User: The target is the UPF0102 protein Shal_4069 from Shewanella halifaxensis: MTADNPNQGQIAEHAARQYLQQRGLIFVEQNVRYRFGEIDIVMKDGSDWVFVEVKYRSASQYGGAVNSLSAAQAGRIRKAASHYIQLNRIDAICRFDVIAADPQGIQWIRDAF
The starting binder is an antibody Fv: VH: QVQLVQSGAEVKKPGSSVKVSCKASGGEFELGVYSWVRQAPGQGLEYLGWILLSFGLDKYNEKFKGRVTITADKSTSTAYMELSSLRSEDTAVYYCARDHQFTGSADELDYWGQGTMVTVSS VL: DVVMTQSPLSLPVTLGQPASISCRSSQSLISRFGNTELYWFQQRPGQSPRRLIYKVPNRVSGVPDRFSGSGSGTDFTLKISRVEAEDVGVYYCMQGLNELETFGQGTKLEIK

This is the structural model for those sequences.
Amino acid sequence: MTADNPNQGQIAEHAARQYLQQRGLIFVEQNVRYRFGEIDIVMKDGSDWVFVEVKYRSASQYGGAVNSLSAAQAGRIRKAASHYIQLNRIDAICRFDVIAADPQGIQWIRDAF
Amino acid sequence: QVQLVQSGAEVKKPGSSVKVSCKASGGEFELGVYSWVRQAPGQGLEYLGWILLSFGLDKYNEKFKGRVTITADKSTSTAYMELSSLRSEDTAVYYCARDHQFTGSADELDYWGQGTMVTVSS
Amino acid sequence: DVVMTQSPLSLPVTLGQPASISCRSSQSLISRFGNTELYWFQQRPGQSPRRLIYKVPNRVSGVPDRFSGSGSGTDFTLKISRVEAEDVGVYYCMQGLNELETFGQGTKLEIK
Repeated sequence: MTADNPNQGQIAEHAARQYLQQRGLIFVEQNVRYRFGEIDIVMKDGSDWVFVEVKYRSASQYGGAVNSLSAAQAGRIRKAASHYIQLNRIDAICRFDVIAADPQGIQWIRDAF
Repeated sequence: QVQLVQSGAEVKKPGSSVKVSCKASGGEFELGVYSWVRQAPGQGLEYLGWILLSFGLDKYNEKFKGRVTITADKSTSTAYMELSSLRSEDTAVYYCARDHQFTGSADELDYWGQGTMVTVSS
Repeated sequence: DVVMTQSPLSLPVTLGQPASISCRSSQSLISRFGNTELYWFQQRPGQSPRRLIYKVPNRVSGVPDRFSGSGSGTDFTLKISRVEAEDVGVYYCMQGLNELETFGQGTKLEIK
């Protein structure tokens, strides 16, 4: 972070990582970026690989984090994850989770897409 | 380490086509992003496009609309760039490059071929 | 299209003196992760380009520490603290924010 103002996305991402670790997931890495897509956080849940998208909203929305994820964003995340799986030779169950973060708290949506 | 070896220099007439090859060694070929960049004499670098074979992904610079075709052959670990309807302004050195992808994230244009001079003259 | 503009285009420098090259982008290069997707390349005479700086300010392994990149948003600088004879060549900035990258025009560094 180099800006004078905190990056809300990076703060939300850190909070999401802590939240998931407290609930037993193991951190692998974060901020995976390719030309064709990106992954916010990579976690393991036992032997399962979990690709986490973090959404920050300035106002709370019921069920809204998954509804705010566009088809284009989901497509980019799937492409990045598929590439990541091949590069790391992952032969295990994989899933996509969403963490919705706002000033009121964190919502974890398992298997969101 | 990845190494990229390109085909030799070519002299072409306007209106013809050229196909430049880029043979890769090291790394897993089909998981690499292979890019083509050109440089006209005394000019800067200009991106043509890239390919990722494992997902059939590619992207082209719209400036070359329909004249550039980027392909790859897994069996020979070779990427190709074909430029058709050649003009004198297509005279340039053509480079292939590969992203660094030995970790979970790619860093762009880490490995470069030696370049291929293509001269278009009437 | 992200337009990358370098200045100066020609930079004569005395050996041992500092050099500074500016690069400006037509839009912010800050990614959703907060990284700055700005890259610097060096092309020595008769050679292929090589990467010096990735995702400013990170220096590629093996690049001398006299090279440094700085800036954020739209304004960036490559600095060479003490120019050596081997630094002669053309320097390019590149944006990596979009699926297809764009380069600056290049800055030719010469020893005067």
What does the site look like?

Expert: It centers on target residues Arg33 to Phe36, where a strand runs into a loop. Target Arg35 forms salt bridges with VH Asp99 and VL Glu101, while target Arg33 pairs with VL Glu37. On one side, VH CDR-H1 and CDR-H2 cover target Phe36 and the helix carrying His83 and Leu87. On the other, VL CDR-L1 meets the target's acidic Glu38, Asp40 and Glu53.

All structures and outcomes here are computed rather than measured. Numbering runs sequentially along each chain, and the starting design is our current lead.

User: My colleague thinks VH S105F binds more poorly than the current lead. Is that true?

Expert: No, predicted binding is comparable, so the lead stays. VH Ser105 in CDR-H3 only grazes target residues Asn31 to Tyr34, and phenylalanine likewise just brushes Arg33 and Tyr34. Nearby backbone hydrogen bonds rearrange, but the ring seems to find no pocket.

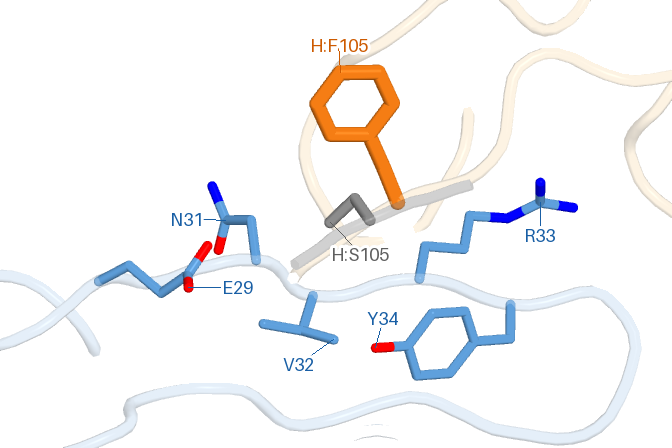
VH S105F beside target Asn31 to Tyr34, with the old side chain gray, the new one orange and target residues blue. In every panel, a dashed line is a polar contact in that particular model; the text counts only contacts that most of the models share.

User: Does VH E108Q with VL E37A/L97D improve binding?

Expert: No, a large regression is predicted. In the lead, VH Glu108 rests against target Arg35, while VL Glu37 and the VL Leu97 backbone hold target Arg33. The mutant cannot be placed reliably. Removing acids beside these arginines is a plausible cause, though no single mutation can be blamed.

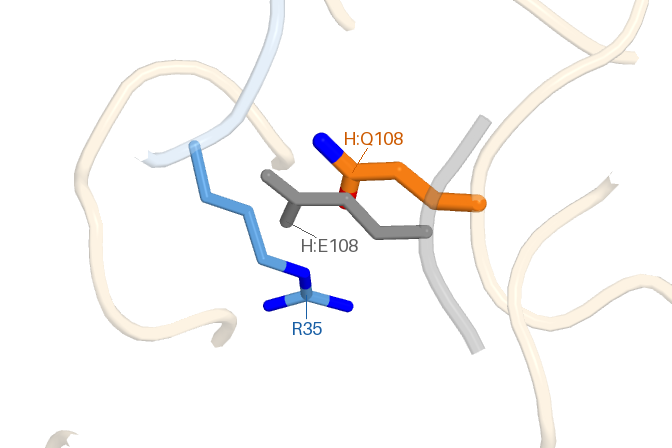
VH E108Q beside target Arg35.

User: Is VH L31H with VL F33K stronger or weaker than the current lead?

Expert: Weaker, by prediction. VH Leu31 lies against target Gln86 and Leu87, and VL Phe33 covers target Asn31, Arg33, Glu38 and Asp40. Polar replacements may sacrifice that packing, but the mutant's pose is too uncertain to tell.

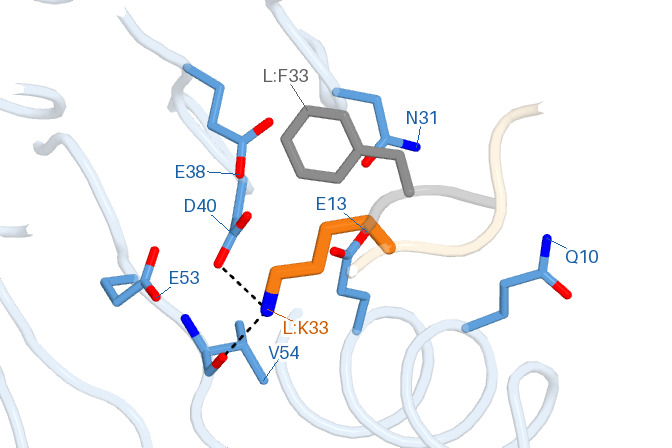
VL F33K among target Gln10, Asn31, Glu38 and Asp40.

User: Evaluate VH S35R with VL G34A/N35G against the current lead.

Expert: It is expected to underperform by a wide margin. VH Ser35 lightly touches target Arg35, VL Gly34 skims target Gln10, and VL Asn35 has no lasting contact. No dependable pose emerges. A new arginine might crowd and repel target Arg35, and moving a glycine could reshape CDR-L1.

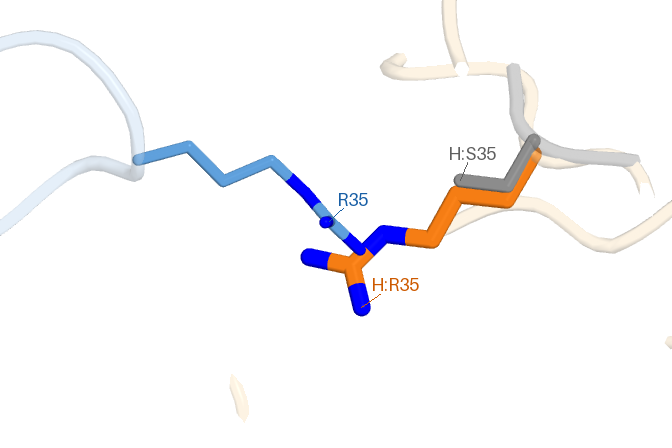
VH S35R near target Arg35, with the mutant laid onto the earlier design's pose.

User: My colleague expects poorer binding from VH S35E/L109Y with VL F33Y. Is that so?

Expert: Yes, predicted binding is far poorer. VH Ser35 and Leu109 both sit at the edge of target Arg35, so larger side chains might overfill that space. VL F33Y adds a hydroxyl to the ring lying against target Asp40. Without a trustworthy pose, these effects cannot be separated.

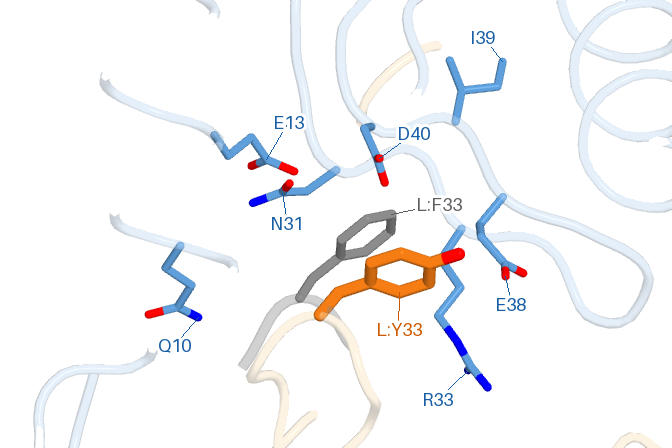
VL F33Y near target Asn31, Glu38 and Asp40, with the mutant laid onto the earlier design's pose.

User: Is VH Q101T/S105N with VL E99K an improvement?

Expert: No, it is a predicted regression, and its contacts are unresolved. VH Gln101 hydrogen-bonds to target His83, which the shorter threonine may not reach. VL Glu99 lies near target Arg35 and Arg76, where lysine could be repelled. VH Ser105 has only glancing contacts to lose.

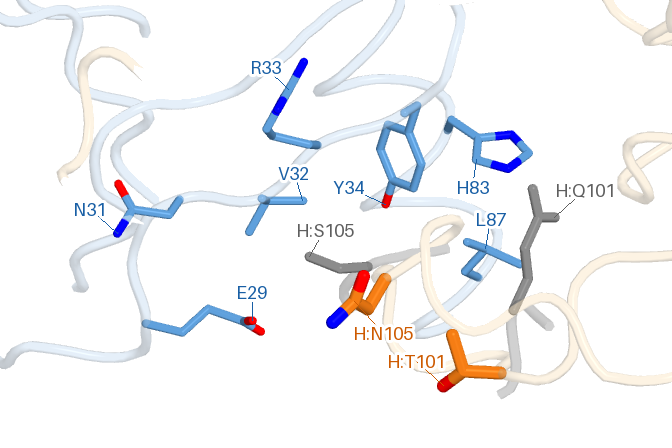
VH Q101T/S105N with target Asn31 to Tyr34, His83 and Leu87.

User: Is VH V33T/L57I/G104Y a stronger or weaker binder?

Expert: Much weaker, according to the prediction. VH Val33 leans on target Arg35, VH Leu57 meets target Phe36 and Lys79, and the VH Gly104 backbone bonds to target Tyr34. The mutant has no clear placement. Tyrosine may not fit where glycine does, although either subtler mutation could also disturb packing.

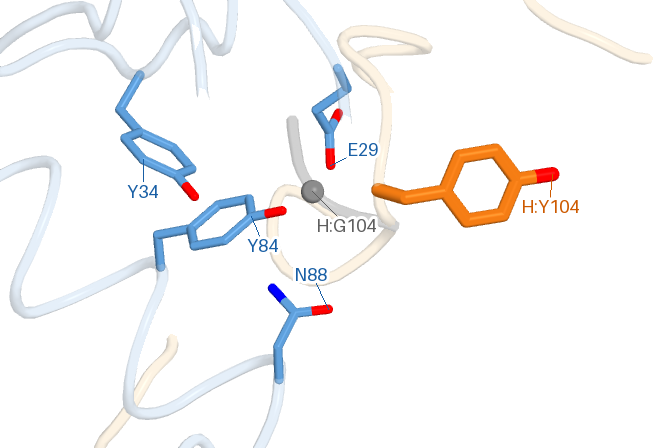
VH G104Y with target Glu29, Tyr34, Tyr84 and Asn88.

User: How does VH S105T compare with the current lead?

Expert: It probably matches it in predicted binding, and is not kept. Threonine retains a hydroxyl and hydrogen-bonds to the backbone of target Arg33, which serine only brushes. That bond brings no evident advantage, and together with VH S105F this suggests a tolerant position.

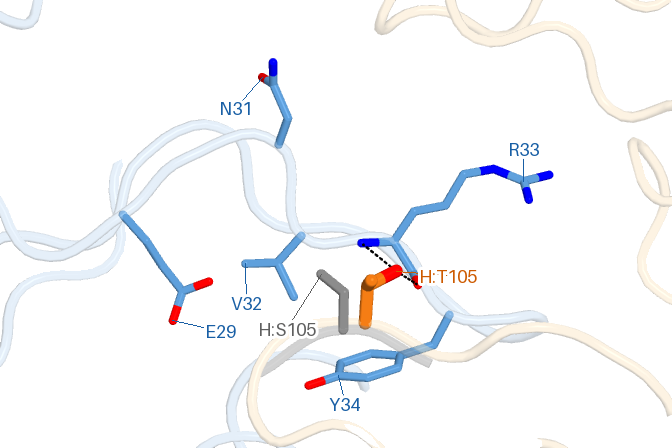
VH S105T beside target Glu29 and Asn31 to Tyr34.

User: Does VH E28R/T103S bind more poorly, as my colleague suspects?

Expert: No, it is predicted to bind more strongly and becomes the current lead. VH Glu28 gives up its salt bridge with target Arg89. The new arginine packs against that residue despite their like charges, and hydrogen-bonds to the backbone of target Gln86 and Leu87. Carbonyls near a helix's end suit a positive donor, which may outweigh the repulsion.

VH Ser103 also makes a backbone hydrogen bond to target Asn88, where threonine only grazes target Leu87. Nearby, VH Gln101 gains packing against target Leu87, and VH Ser105 bonds to the target Asn31 backbone. This mutant alone cannot apportion the credit.

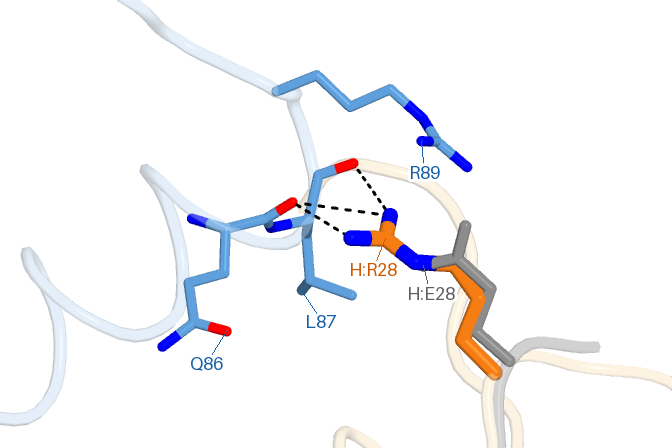
VH E28R with target Gln86, Leu87 and Arg89.

User: Does VH F102P with VL R32K/F33Y represent an improvement?

Expert: Yes, a predicted improvement, and all three mutations are carried forward. VL Tyr33 preserves the ring's packing, reaches target Glu13, and adds hydrogen bonds to target Asp40 and the backbone of Ile39 and Asp40. VL Lys32 keeps the salt bridge to target Asp40 but lacks arginine's links to Glu38 and Glu53, though it still packs against Glu38. VH Pro102 brushes target Leu87, whereas phenylalanine has no stable contact, and it might stiffen CDR-H3.

The tyrosine hydroxyl is an attractive explanation, but VL F33Y also appears in the much poorer mutant with VH S35E/L109Y, so it guarantees no gain.

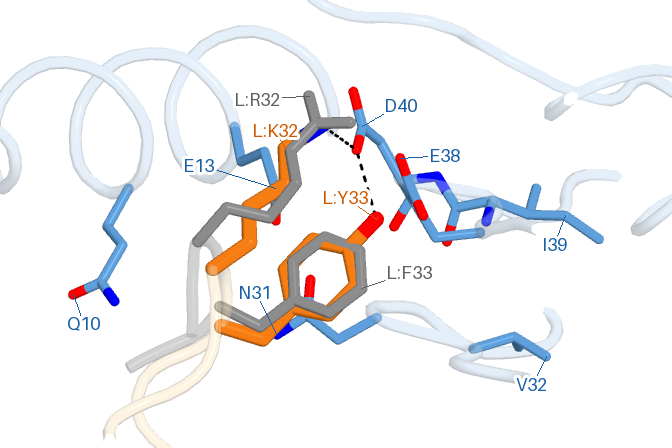
VL R32K/F33Y with target Glu13, Asn31, Glu38, Ile39 and Asp40.

User: Is VH F55L stronger or weaker than the current lead?

Expert: Stronger in the prediction, making it the new lead. This CDR-H2 phenylalanine lies against target Phe36, Ser82 and His83, while leucine settles against Phe36 and Lys79. A smaller hydrophobic side chain may fit better between the target's loop and helix. Across the interface, VL Lys32 also gains a salt bridge with target Glu53.

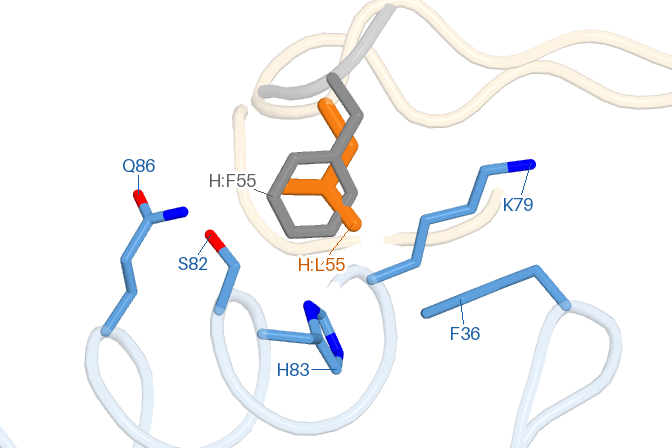
VH F55L with target Phe36, Lys79, Ser82 and His83.

User: Evaluate the effect of VH L52P/L55K/S103D.

Expert: It is expected to fall far below the lead. VH Leu52 and Leu55 both cover target Phe36, and the VH Ser103 backbone bonds to target Asn88. The new contacts cannot be assigned with confidence. Proline might distort CDR-H2 while lysine puts charge into a hydrophobic cluster, and the aspartate's share is unknown.

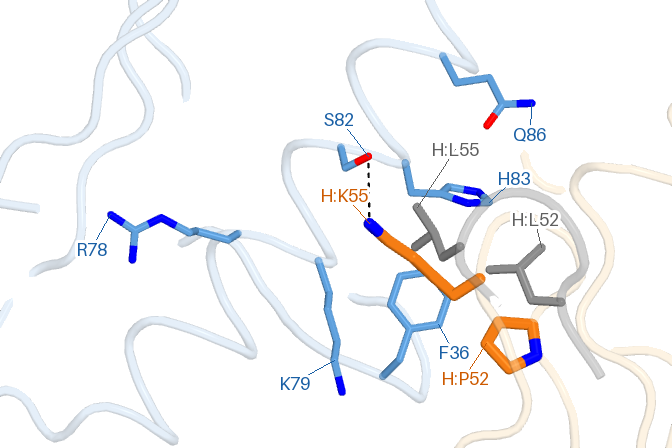
VH L52P/L55K with target Phe36, Lys79, Ser82 and His83.

User: My colleague thinks VL K32I/E99M binds more poorly. Do the predictions agree?

Expert: Yes, modelled binding is weaker. VL Lys32 forms salt bridges with target Asp40 and Glu53, whereas isoleucine merely rests against Glu38. VL Glu99 pairs with target Arg76 in this lead, and methionine hardly touches it. Losing complementary charges probably explains the decline, with neither mutation isolated.

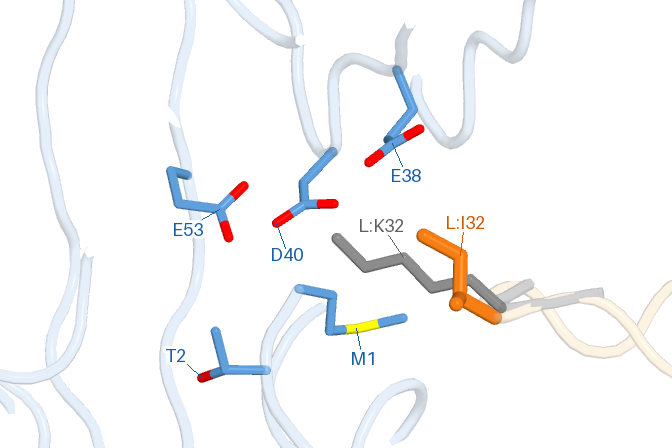
VL K32I with target Met1, Glu38, Asp40 and Glu53.

User: Does VH Q101E with VL E37Y improve binding?

Expert: No, the prediction is a regression. VH Glu101 keeps glutamine's contacts with target His83 and Leu87. VL Tyr37 still touches target Arg33 but cannot replace the salt bridge, and VL Ser31 and Tyr33 lose their packing against that arginine. This points toward the VL mutation, though the added VH charge could matter too.

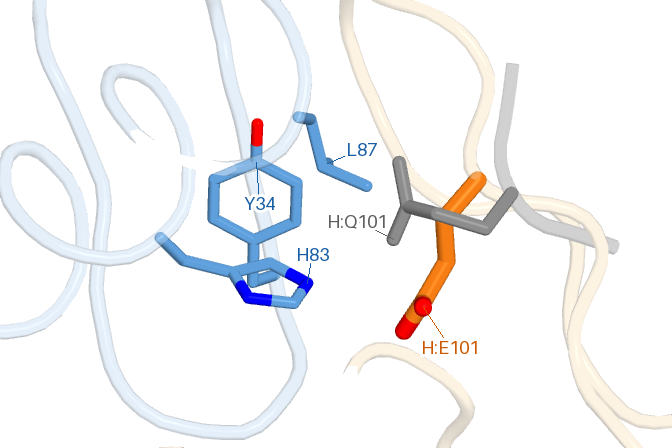
VH Q101E with target Tyr34, His83 and Leu87.

User: Is VH S103T stronger or weaker?

Expert: Neither, it is predicted to be about on par, so serine stays. Restoring threonine trades the backbone hydrogen bond to target Asn88 for faint contacts with Glu29, Tyr84 and Asn88. That bond seems dispensable, suggesting that VH E28R contributes more to the gain from VH E28R/T103S.

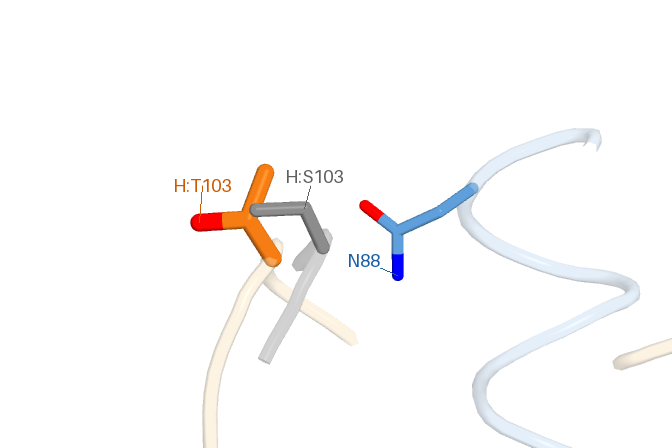
VH S103T beside target Asn88.

User: How does VH S103H affect the binder?

Expert: Its computed binding roughly matches the lead's, and it is not adopted. Histidine hydrogen-bonds to target Asn88 in place of serine's backbone bond, and VH Leu55 gains contact with target Ser82. The position apparently has room for polar side chains of different sizes.

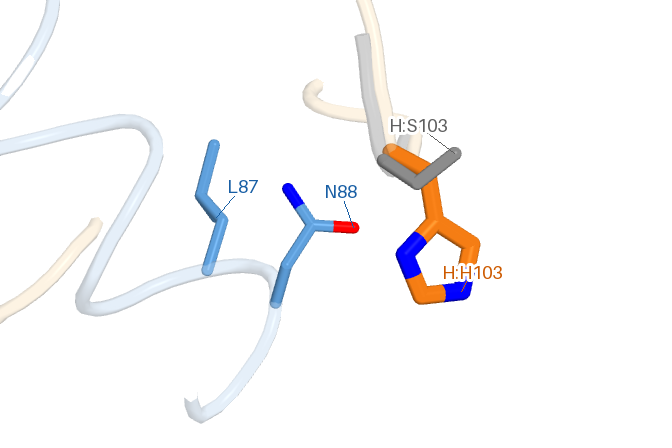
VH S103H with target Leu87 and Asn88.

User: Is it true, as my colleague believes, that VH R28Q/Q101M with VL G96Q binds more poorly?

Expert: Yes, that is the prediction. VH Gln28 loses arginine's hold on target Gln86, Leu87 and Arg89. VH Met101 lies against target Tyr34, giving up glutamine's bond to His83 and its packing against Leu87. VL Gln96 keeps the backbone bond to target Arg33. Hydrogen bonds from VH Ser35, Ser103 and Ser105 also vanish, so the cost may be spread across VH.

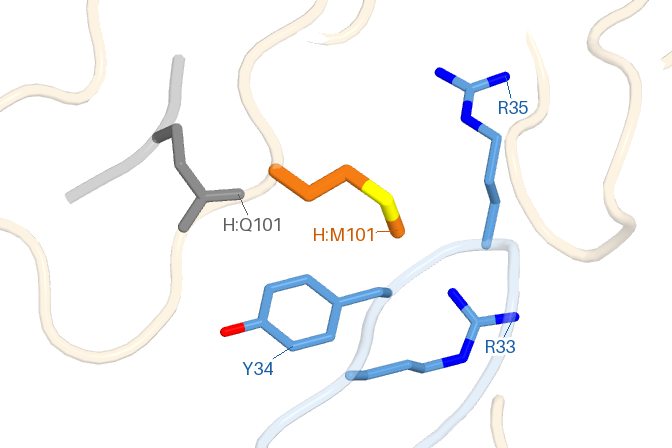
VH Q101M near target Arg33, Tyr34 and Arg35, with the old binder laid onto the new pose.

User: Which design ranks best overall?

Expert: The lead carrying VH E28R/F55L/F102P/T103S and VL R32K/F33Y, which has a confidently modelled interface and is predicted to bind far better than the start.
Its sequence is: VH: QVQLVQSGAEVKKPGSSVKVSCKASGGRFELGVYSWVRQAPGQGLEYLGWILLSLGLDKYNEKFKGRVTITADKSTSTAYMELSSLRSEDTAVYYCARDHQPSGSADELDYWGQGTMVTVSS VL: DVVMTQSPLSLPVTLGQPASISCRSSQSLISKYGNTELYWFQQRPGQSPRRLIYKVPNRVSGVPDRFSGSGSGTDFTLKISRVEAEDVGVYYCMQGLNELETFGQGTKLEIK

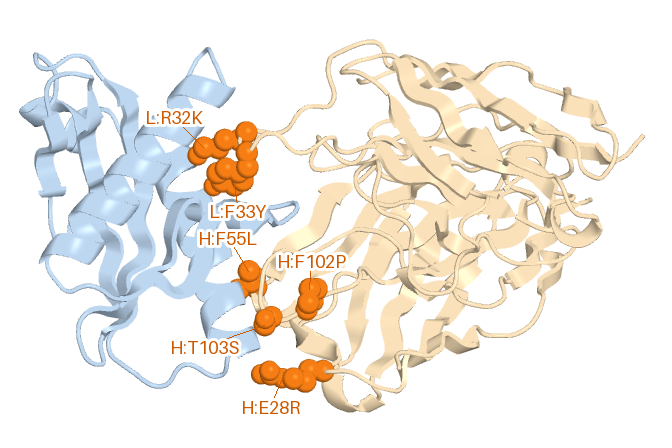
The whole final complex, with the target pale blue, the binder pale orange and side chains that differ from the start as orange spheres.

User: What does this target want from a binder?

Expert: The predictions favor acids around the target's central arginines: VL Glu37 for Arg33, VH Asp99, VH Glu108 and VL Glu101 for Arg35, and VL Glu99 for nearby Arg76. At the target's acidic patch, they favor a positive residue such as VL Lys32 beside a hydrogen-bonding ring such as VL Tyr33. Target Phe36 suits hydrophobic cover from VH Trp50, Leu52, Leu55 and Leu57, with leucine preferred to phenylalanine at 55. The target's helix suits hydrogen-bond donors such as VH Arg28 and Gln101.

VH positions 103 and 105 accept several side chains without predicted gain. The cautions are less certain because they come from combined mutations, but the predictions argue against removing the VL salt bridges, crowding target Arg35, enlarging VH Gly104, or putting proline or charge into the CDR-H2 hydrophobic cluster.